# Refining a nanobody against a Microvirgula secretion protein

The starting design is a 117-residue nanobody that sits against strands and loops of its target, a secretion protein from Microvirgula.

Target sequence, possibly a single domain: MNTTPIDTVTPFLAAHGIIAGTACLGRSDVVIGRRICLPALVLVYRQEGGELIVCDLAAGVQGGAVRAFLQLVRMLAAGVPQLQRIRGLFLERASDPALSRARARLARILEVKGACWQPVAGDDWLVYTLPGKGPDQCR

Starting nanobody: EVQLVESGGGLVQPGGSLRLSCAASGGTVRSNIYGWFRQAPGKEREFVAAISWVLGITAYADSVKGRFTISADNSKNTAYLQMNSLKPEDTAVYYCAKQSLISYDDWGQGTLVTVSS

Here is the predicted structure of the unmutated complex.
């Protein structure tokens, strides 16, 4: 049975002038998600059902990556009714301490909003249930 | 700075097996992706296998599917390439790479695998 979820995020972003490219695993032709580049933010994402998986997240050429990410989340929550949760694994990048601090700050902000850490395949993922989208199973 | 150290190469007879390791050092930095590439004498470097830590997804070149297996041990910051049913055509220098979905590659120095009688 084909259980590939319908990608409603990518068309929504396109309708708002944000064009996503393809993200592939390594140098292979295996597609794992989509990439958008905004002035403050570079995001690689994948939608599976009602869940948006943040595959990679980095600062763009301008500052304000945390604010830009939170603004993007609000836009998606309001405009993509199928989304229920966001989850991400935010790895430290030793060569970019400012990015690492921004990712840590983002995680704290999301935790205040009810996000929690859950183990997936040996790593802790931050899972955030969007407002009004069912019971908060964290905490 | 992140450094990659490959090990496990050597001489093996056709049909044999080897396991390559790629240990990352430089603190707690982990990659979203580990990849293996190889370069035979007189040929261009080619993709062999990749694994995403974030997604648990793997990819293989057609020439090695079913014979090679990539895996990772997050607790050791190490990726592995199990190579079974080796053929003379697999003779190459094998390189490990750490990759980001967004930008940079870091490469190791390479480990030689020779498959011959």
């Amino acid at each position: 049975m084909n259980t590939t979820p319908i990608d409603t995020v990518t068309p929504f972003l396109a309708a708002h002038g944000i064009i996503a490219g393809t993200a592939c695993l390594g140098r292979s032709d295996v597609v794992i998600g989509r990439r958008i580049c905004l002035p403050a933010l570079v995001l690689v994402y994948r939608q599976e059902g009602g869940e948006l998986i943040v595959c990679d997240l980095a600062a763009g050429v301008q500052g304000g990556a945390v604010r830009a990410f939170l603004q993007l989340v609000r836009m998606l929550a309001a405009g993509v009714p199928q989304l229920q949760r966001i989850r991400g694994l935010f790895l430290e990048r030793a060569s970019d301490p400012a990015l690492s601090r921004a990712r840590a700050r983002l995680a704290r902000i999301l935790e205040v909003k009810g996000a929690c850490w859950q183990p997936v395949a040996g790593d802790d993922w931050l899972v955030y249930t969007l407002p009004g989208k069912g019971p908060d199973q964290c905490r | 700075e992140v450094q990659l150290v490959e090990s496990g190469g050597g001489l093996v007879q056709p049909g044999g097996s080897l396991r390559l390791s790629c240990a990352a050092s430089g603190g707690t930095v982990r990659s979203n992706i580990y990849g293996w590439f190889r370069q035979a004498p007189g040929k261009e470097r080619e993709f062999v296998a990749a694994i995403s830590w974030v997604l648990g997804i793997t990819a293989y070149a057609d020439s090695v599917k079913g014979r090679f297996t990539i895996s990772a041990d997050n607790s050791k910051n190490t990726a592995y390439l199990q190579m079974n049913s080796l053929k003379p055509e697999d003779t190459a220098v094998y390189y490990c790479a750490k990759q980001s979905l967004i930008s940079y590659d870091d490469w190791g120095q390479g480990t030689l695998v020779t498959v011959s009688s």

Numbering is sequential along each chain, not by an antibody scheme. In CDR3, the binder's Leu101 and Ile102 lie against target strands around Val44 and Asp56. CDR2 reaches target Ile32, Cys55 and Trp125, while framework residues Phe37 and Phe47 meet target Arg27 and Ser28. Salt bridges join binder Arg30 to target Asp123, and binder Asp105 to target Arg27.

All structures and binding outcomes here are computer predictions, not measurements.

## V54G

What does V54G do in CDR2?

Prediction: The effect is negative. The binder's Val54 packs against target Trp125, and glycine has no side chain to offer that ring. The variant's placement is uncertain, so the cause is too.

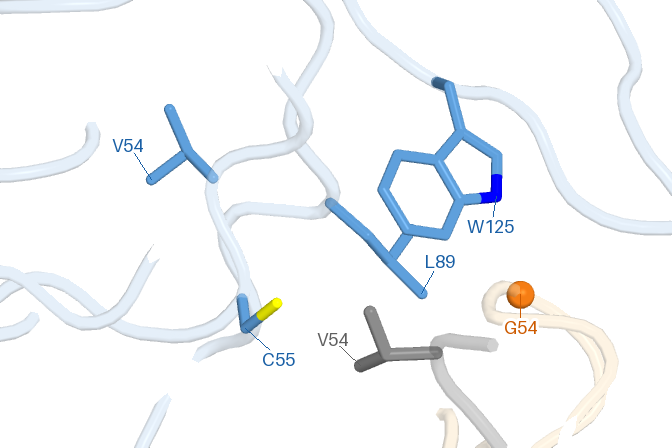
V54G near target Leu89 and Trp125, with the old side chain gray, the new one orange and target residues blue. These views use one predicted model apiece and draw its polar contacts as dashes; some don't hold up in repeat predictions, and the text doesn't count them.

## S52T

How does S52T fare in the same loop?

Prediction: It underperforms in silico. The binder's Ser52 only grazes target Leu25. Threonine's branch close to the backbone may fit poorly, but no reliable pose emerges to check this.

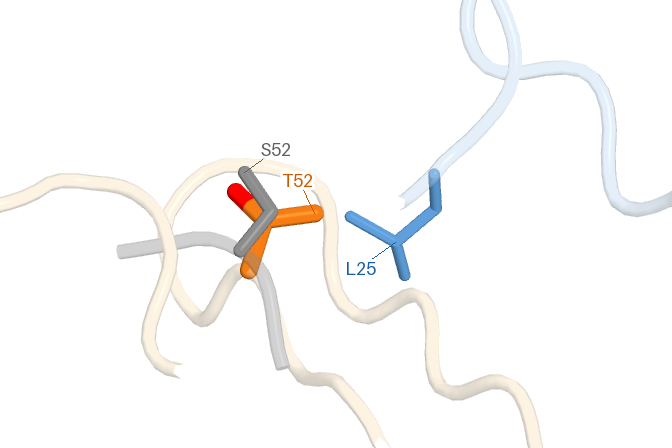
S52T beside target Leu25.

## L101V

What follows from L101V in CDR3?

Prediction: A loss. The binder's Leu101 contacts target Ile32, Val44, Cys55 and Asp56, and makes a backbone hydrogen bond to Arg35. Valine may be too short to span this patch, though its position is unresolved.

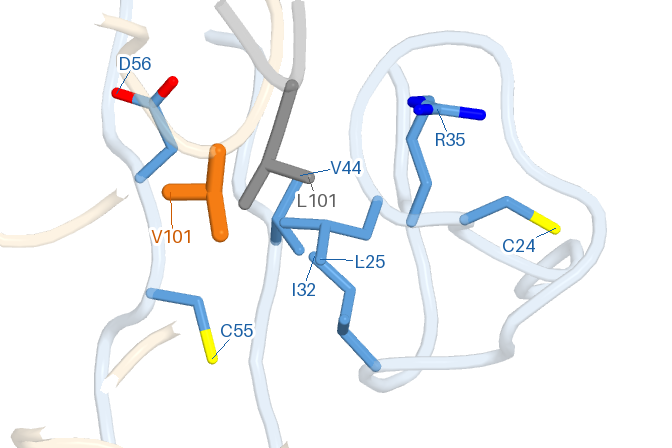
L101V among target Ile32, Val44, Cys55 and Asp56.

## I57E and I102E

How do I57E in CDR2 and I102E in CDR3 fare together?

Prediction: The pair underperforms, with no dependable pose. Binder Ile57 rests on target Ile32, and binder Ile102 on Val42, Asp56, Leu57 and Ala58. Burying charge on these largely nonpolar surfaces is probably costly, though neither replacement is tested alone.

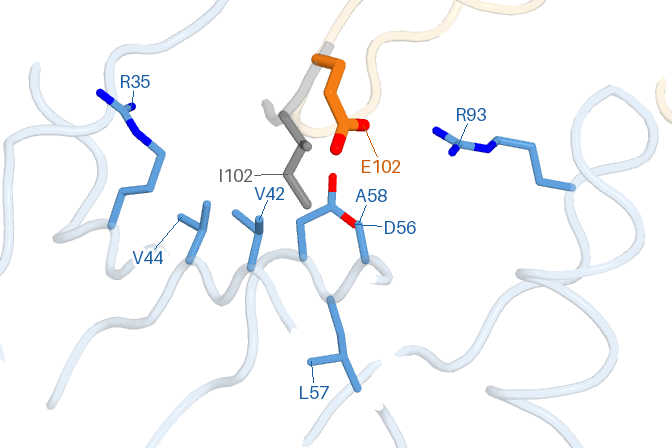
I102E near target Val42, Asp56, Leu57 and Ala58.

## A50W

What happens with A50W in CDR2?

Prediction: The effect is negative. The binder's Ala50 sits against target Leu25, where tryptophan's large rings may not fit. The model cannot place this variant with confidence.

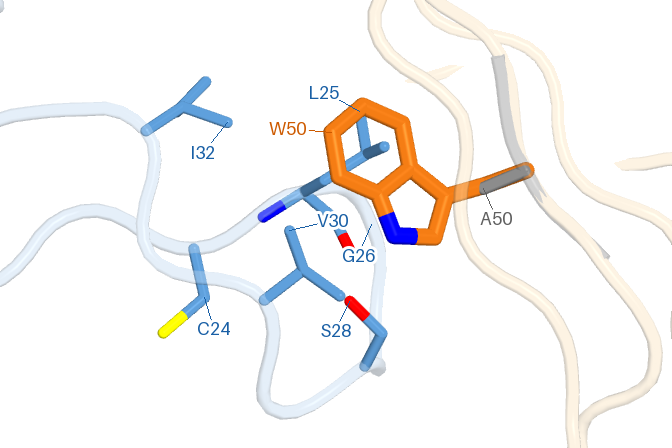
A50W laid onto the earlier design's pose, near target Leu25, Ser28 and Val30.

## N32S and I33L

What comes of combining N32S and I33L in CDR1?

Prediction: A loss. Binder Asn32 brushes target Cys55 and Leu91, while binder Ile33 leans on Leu25. One side chain shrinks and the other changes its branching, but no trustworthy structure shows which matters.

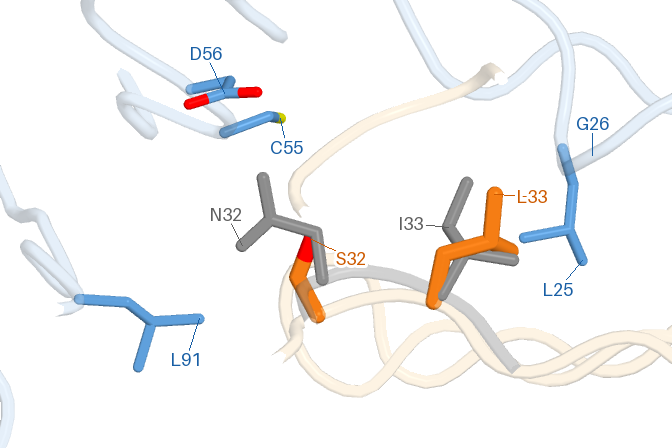
N32S and I33L laid onto the earlier design's pose, near target Leu25, Cys55 and Leu91.

## L101A

How does L101A compare with the current lead?

Prediction: It underperforms, and its pose is uncertain. Alanine removes most of the binder side chain that meets target Ile32, Val44 and Cys55. Together with valine's result, this suggests the patch needs leucine's reach.

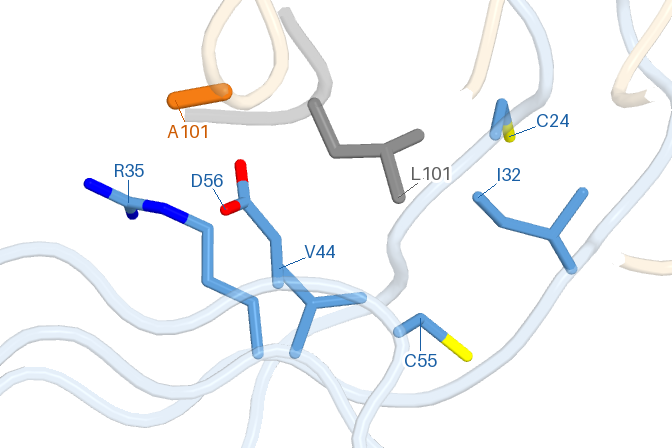
L101A near target Ile32, Val44 and Cys55.

## S52R

What does S52R bring to CDR2?

Prediction: A loss, without a settled pose. Binder Ser52 lightly touches target Leu25, and arginine's charge may be unwelcome in such nonpolar surroundings.

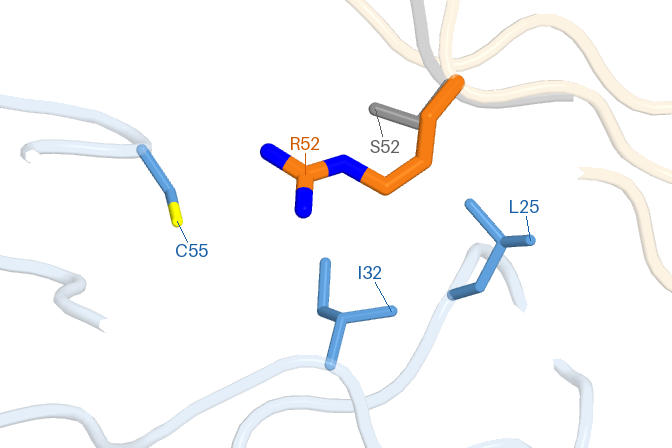
S52R laid onto the earlier design's pose, near target Leu25, Ile32 and Cys55.

## V54I

What is the effect of V54I?

Prediction: It is essentially neutral. The binder's Ile54 keeps valine's contact with target Trp125 and adds Leu89, to no evident benefit. The starting design remains the current lead.

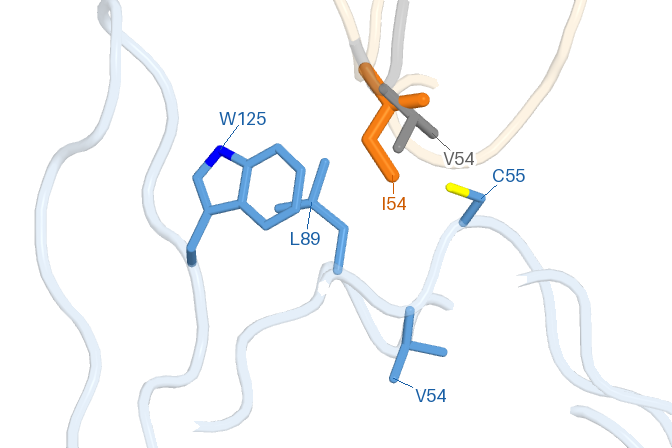
V54I beside target Leu89 and Trp125.

## V54G and S103L

How does V54G fare alongside S103L in CDR3?

Prediction: The effect is negative, and the pose doubtful. Binder Val54's packing on target Trp125 is removed, and leucine replaces a serine that skims target Arg93. V54G already underperforms alone, so this step says little about S103L.

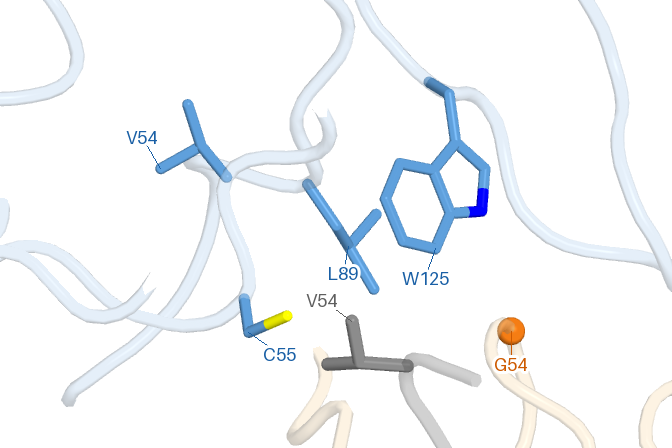
V54G near target Leu89 and Trp125.

## S100T

What does S100T do in CDR3?

Prediction: It underperforms. The binder's Ser100 hydrogen-bonds to target Asp56. Threonine keeps a hydroxyl, but its methyl group may disturb the geometry; the variant is too uncertainly placed to tell.

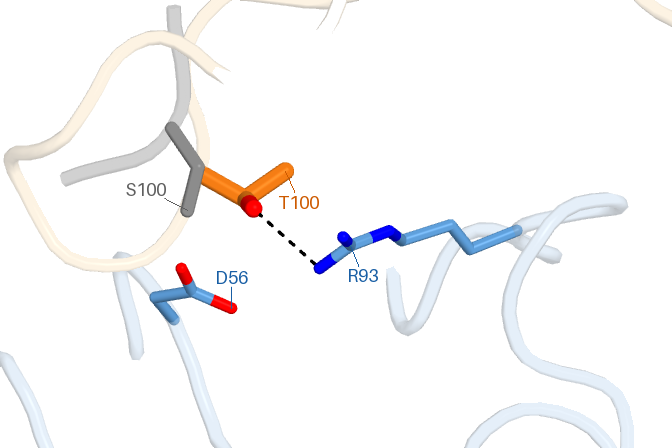
S100T near target Asp56 and Arg93.

## N32P

How does N32P fare in CDR1?

Prediction: A gain, making this the current lead. Where binder Asn32 grazes target Cys55 and Leu91, proline packs against Leu91. Binder Trp53 also gains contact with target Leu89. Proline's compact nonpolar ring plausibly suits leucine and may steady the loop.

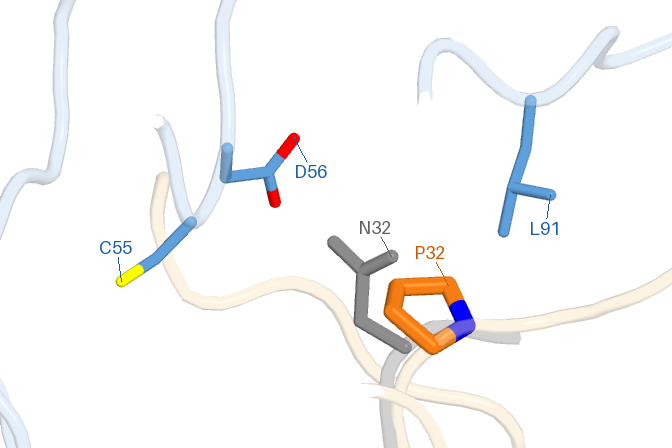
N32P near target Cys55, Asp56 and Leu91.

## A50G

With N32P in place, what follows from A50G?

Prediction: A loss. Glycine barely reaches target Leu25, which binder Ala50 packs against. Binder Ile57 also loses Leu25, and binder Leu101 loses target Cys55. Since tryptophan underperforms too, a small side chain seems the best fit.

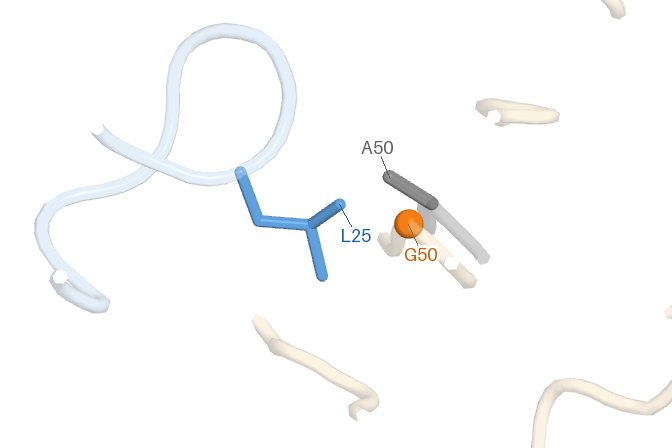
A50G beside target Leu25.

## S52Y

What does S52Y do to the current lead?

Prediction: It outperforms the lead in silico and is carried forward. Binder Ser52 only skims target Leu25, whereas tyrosine packs on Ile32 and Cys55 and hydrogen-bonds to the Cys55 backbone. Binder Leu55 gives up those two residues, and binder Ile57 loses Leu25. The exchange probably pays because tyrosine combines an uncharged ring with a far-reaching hydroxyl, unlike threonine or arginine.

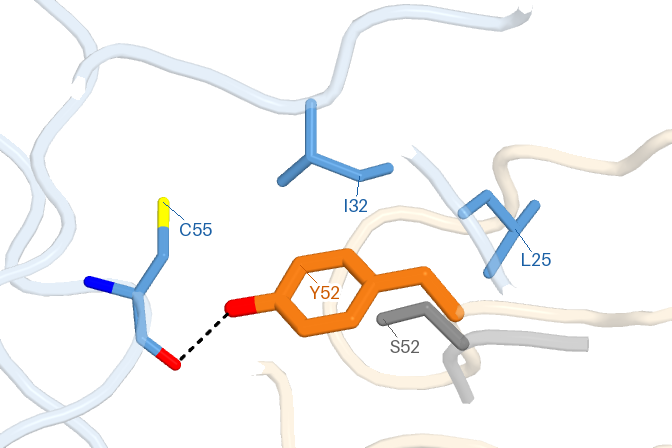
S52Y near target Leu25, Ile32 and Cys55.

## V29S and V54G

How do V29S in CDR1 and V54G in CDR2 fare together?

Prediction: The effect is positive, and both join the current lead. Binder Val29 has no stable target contact, but serine hydrogen-bonds to the backbone of target Ala94. Gly54 only brushes target Leu89, Asp123 and Trp125, giving up valine's packing on Leu89 and Trp125. Binder Arg30 gains a backbone-to-backbone hydrogen bond with target Glu92, and binder Asp105 regains its salt bridge to target Arg27.

The new polar contacts may explain the gain, but neither replacement is isolated here. V54G's earlier losses come in designs lacking Pro32 and Tyr52, so its effect may depend on context.

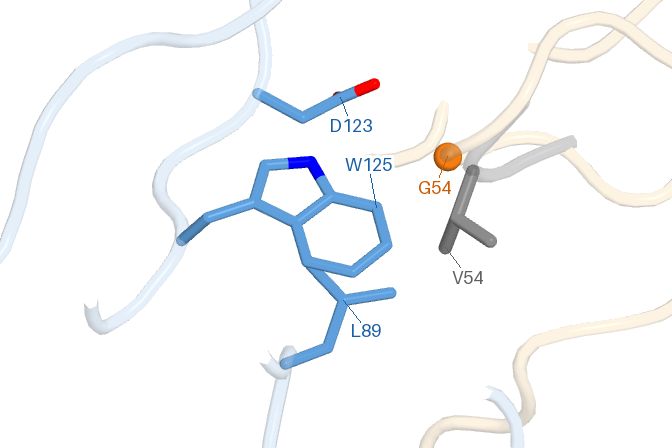
V54G near target Leu89, Asp123 and Trp125.

## I102R and Y104D

What comes of I102R with Y104D in CDR3?

Prediction: A large loss. Binder Ile102 covers target Val42, Val44, Asp56, Leu57 and Ala58, whereas arginine merely grazes Ala58. Binder Tyr104 lies against target Arg93, but aspartate finds no lasting contact despite its complementary charge. Binder Leu101 also loses a backbone hydrogen bond to target Asp56. Lost packing is the likely cause, though each replacement's share is unknown.

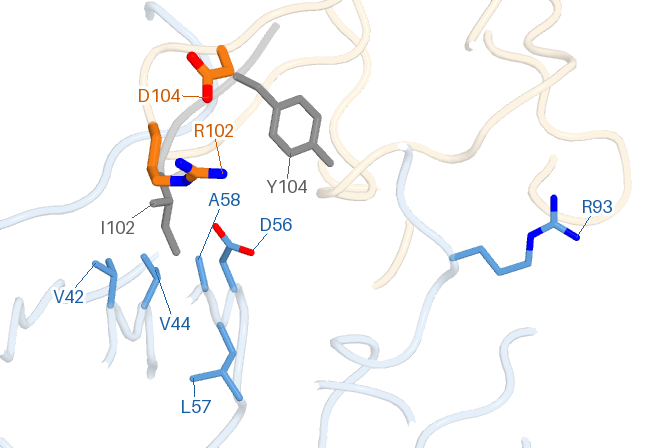
I102R and Y104D near target Val42, Val44, Ala58 and Arg93.

## P32W

How does P32W compare with the current lead?

Prediction: It underperforms. The binder's tryptophan keeps proline's contact with target Leu91 and adds Cys55, Asp56, Leu89 and Arg103. However, binder Arg30 loses its backbone hydrogen bond to target Glu92, suggesting that the extra bulk shifts CDR1.

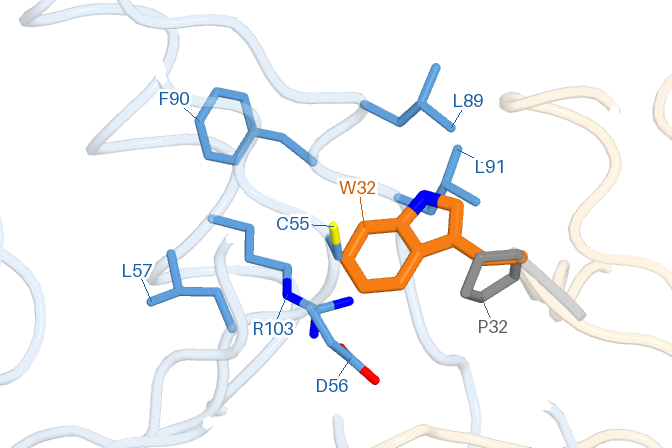
P32W among target Cys55, Asp56, Leu89, Leu91 and Arg103.

## The resulting design

The best design carries V29S, N32P, S52Y and V54G. It far outperforms the start in silico, and its predicted interface is moderately confident.

Final nanobody: EVQLVESGGGLVQPGGSLRLSCAASGGTSRSPIYGWFRQAPGKEREFVAAIYWGLGITAYADSVKGRFTISADNSKNTAYLQMNSLKPEDTAVYYCAKQSLISYDDWGQGTLVTVSS

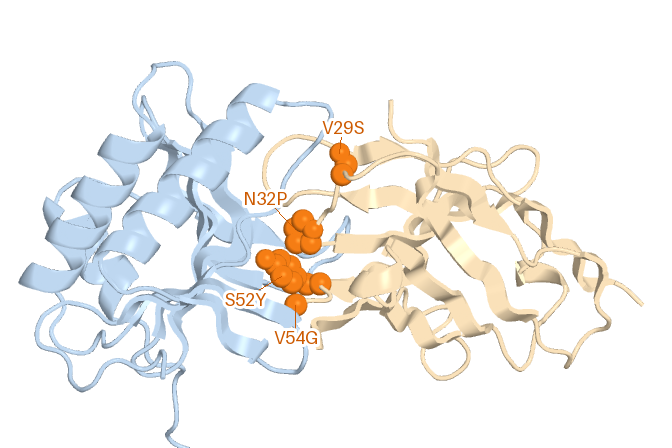
The whole final complex, with the target pale blue, the binder pale orange and side chains that differ from the start as orange spheres.

## What this target wants

The predictions favor nonpolar side chains on the target's strands, with binder Leu101 against Ile32, Val44 and Cys55, and binder Ile102 against Val42, Leu57 and Ala58. In CDR2, they favor a small alanine at 50 against target Leu25, and tyrosine at 52 for both packing and a hydrogen bond to target Cys55.

In CDR1, they favor compact proline at 32 against target Leu91, with binder Ser29 and Arg30 hydrogen-bonding to the target backbone at Ala94 and Glu92. Glycine at 54 is supported only alongside the other retained replacements. Binder Asp105 and Asp106 complete the modelled interface through salt bridges to target Arg27 and Arg93.

The predictions argue against shortening binder Leu101, threonine at 52 or 100, glycine at 50, tryptophan at 32 or 50, and arginine at 52. Charges at 57, 102 and 104 also look unfavorable, though they are tried only in pairs.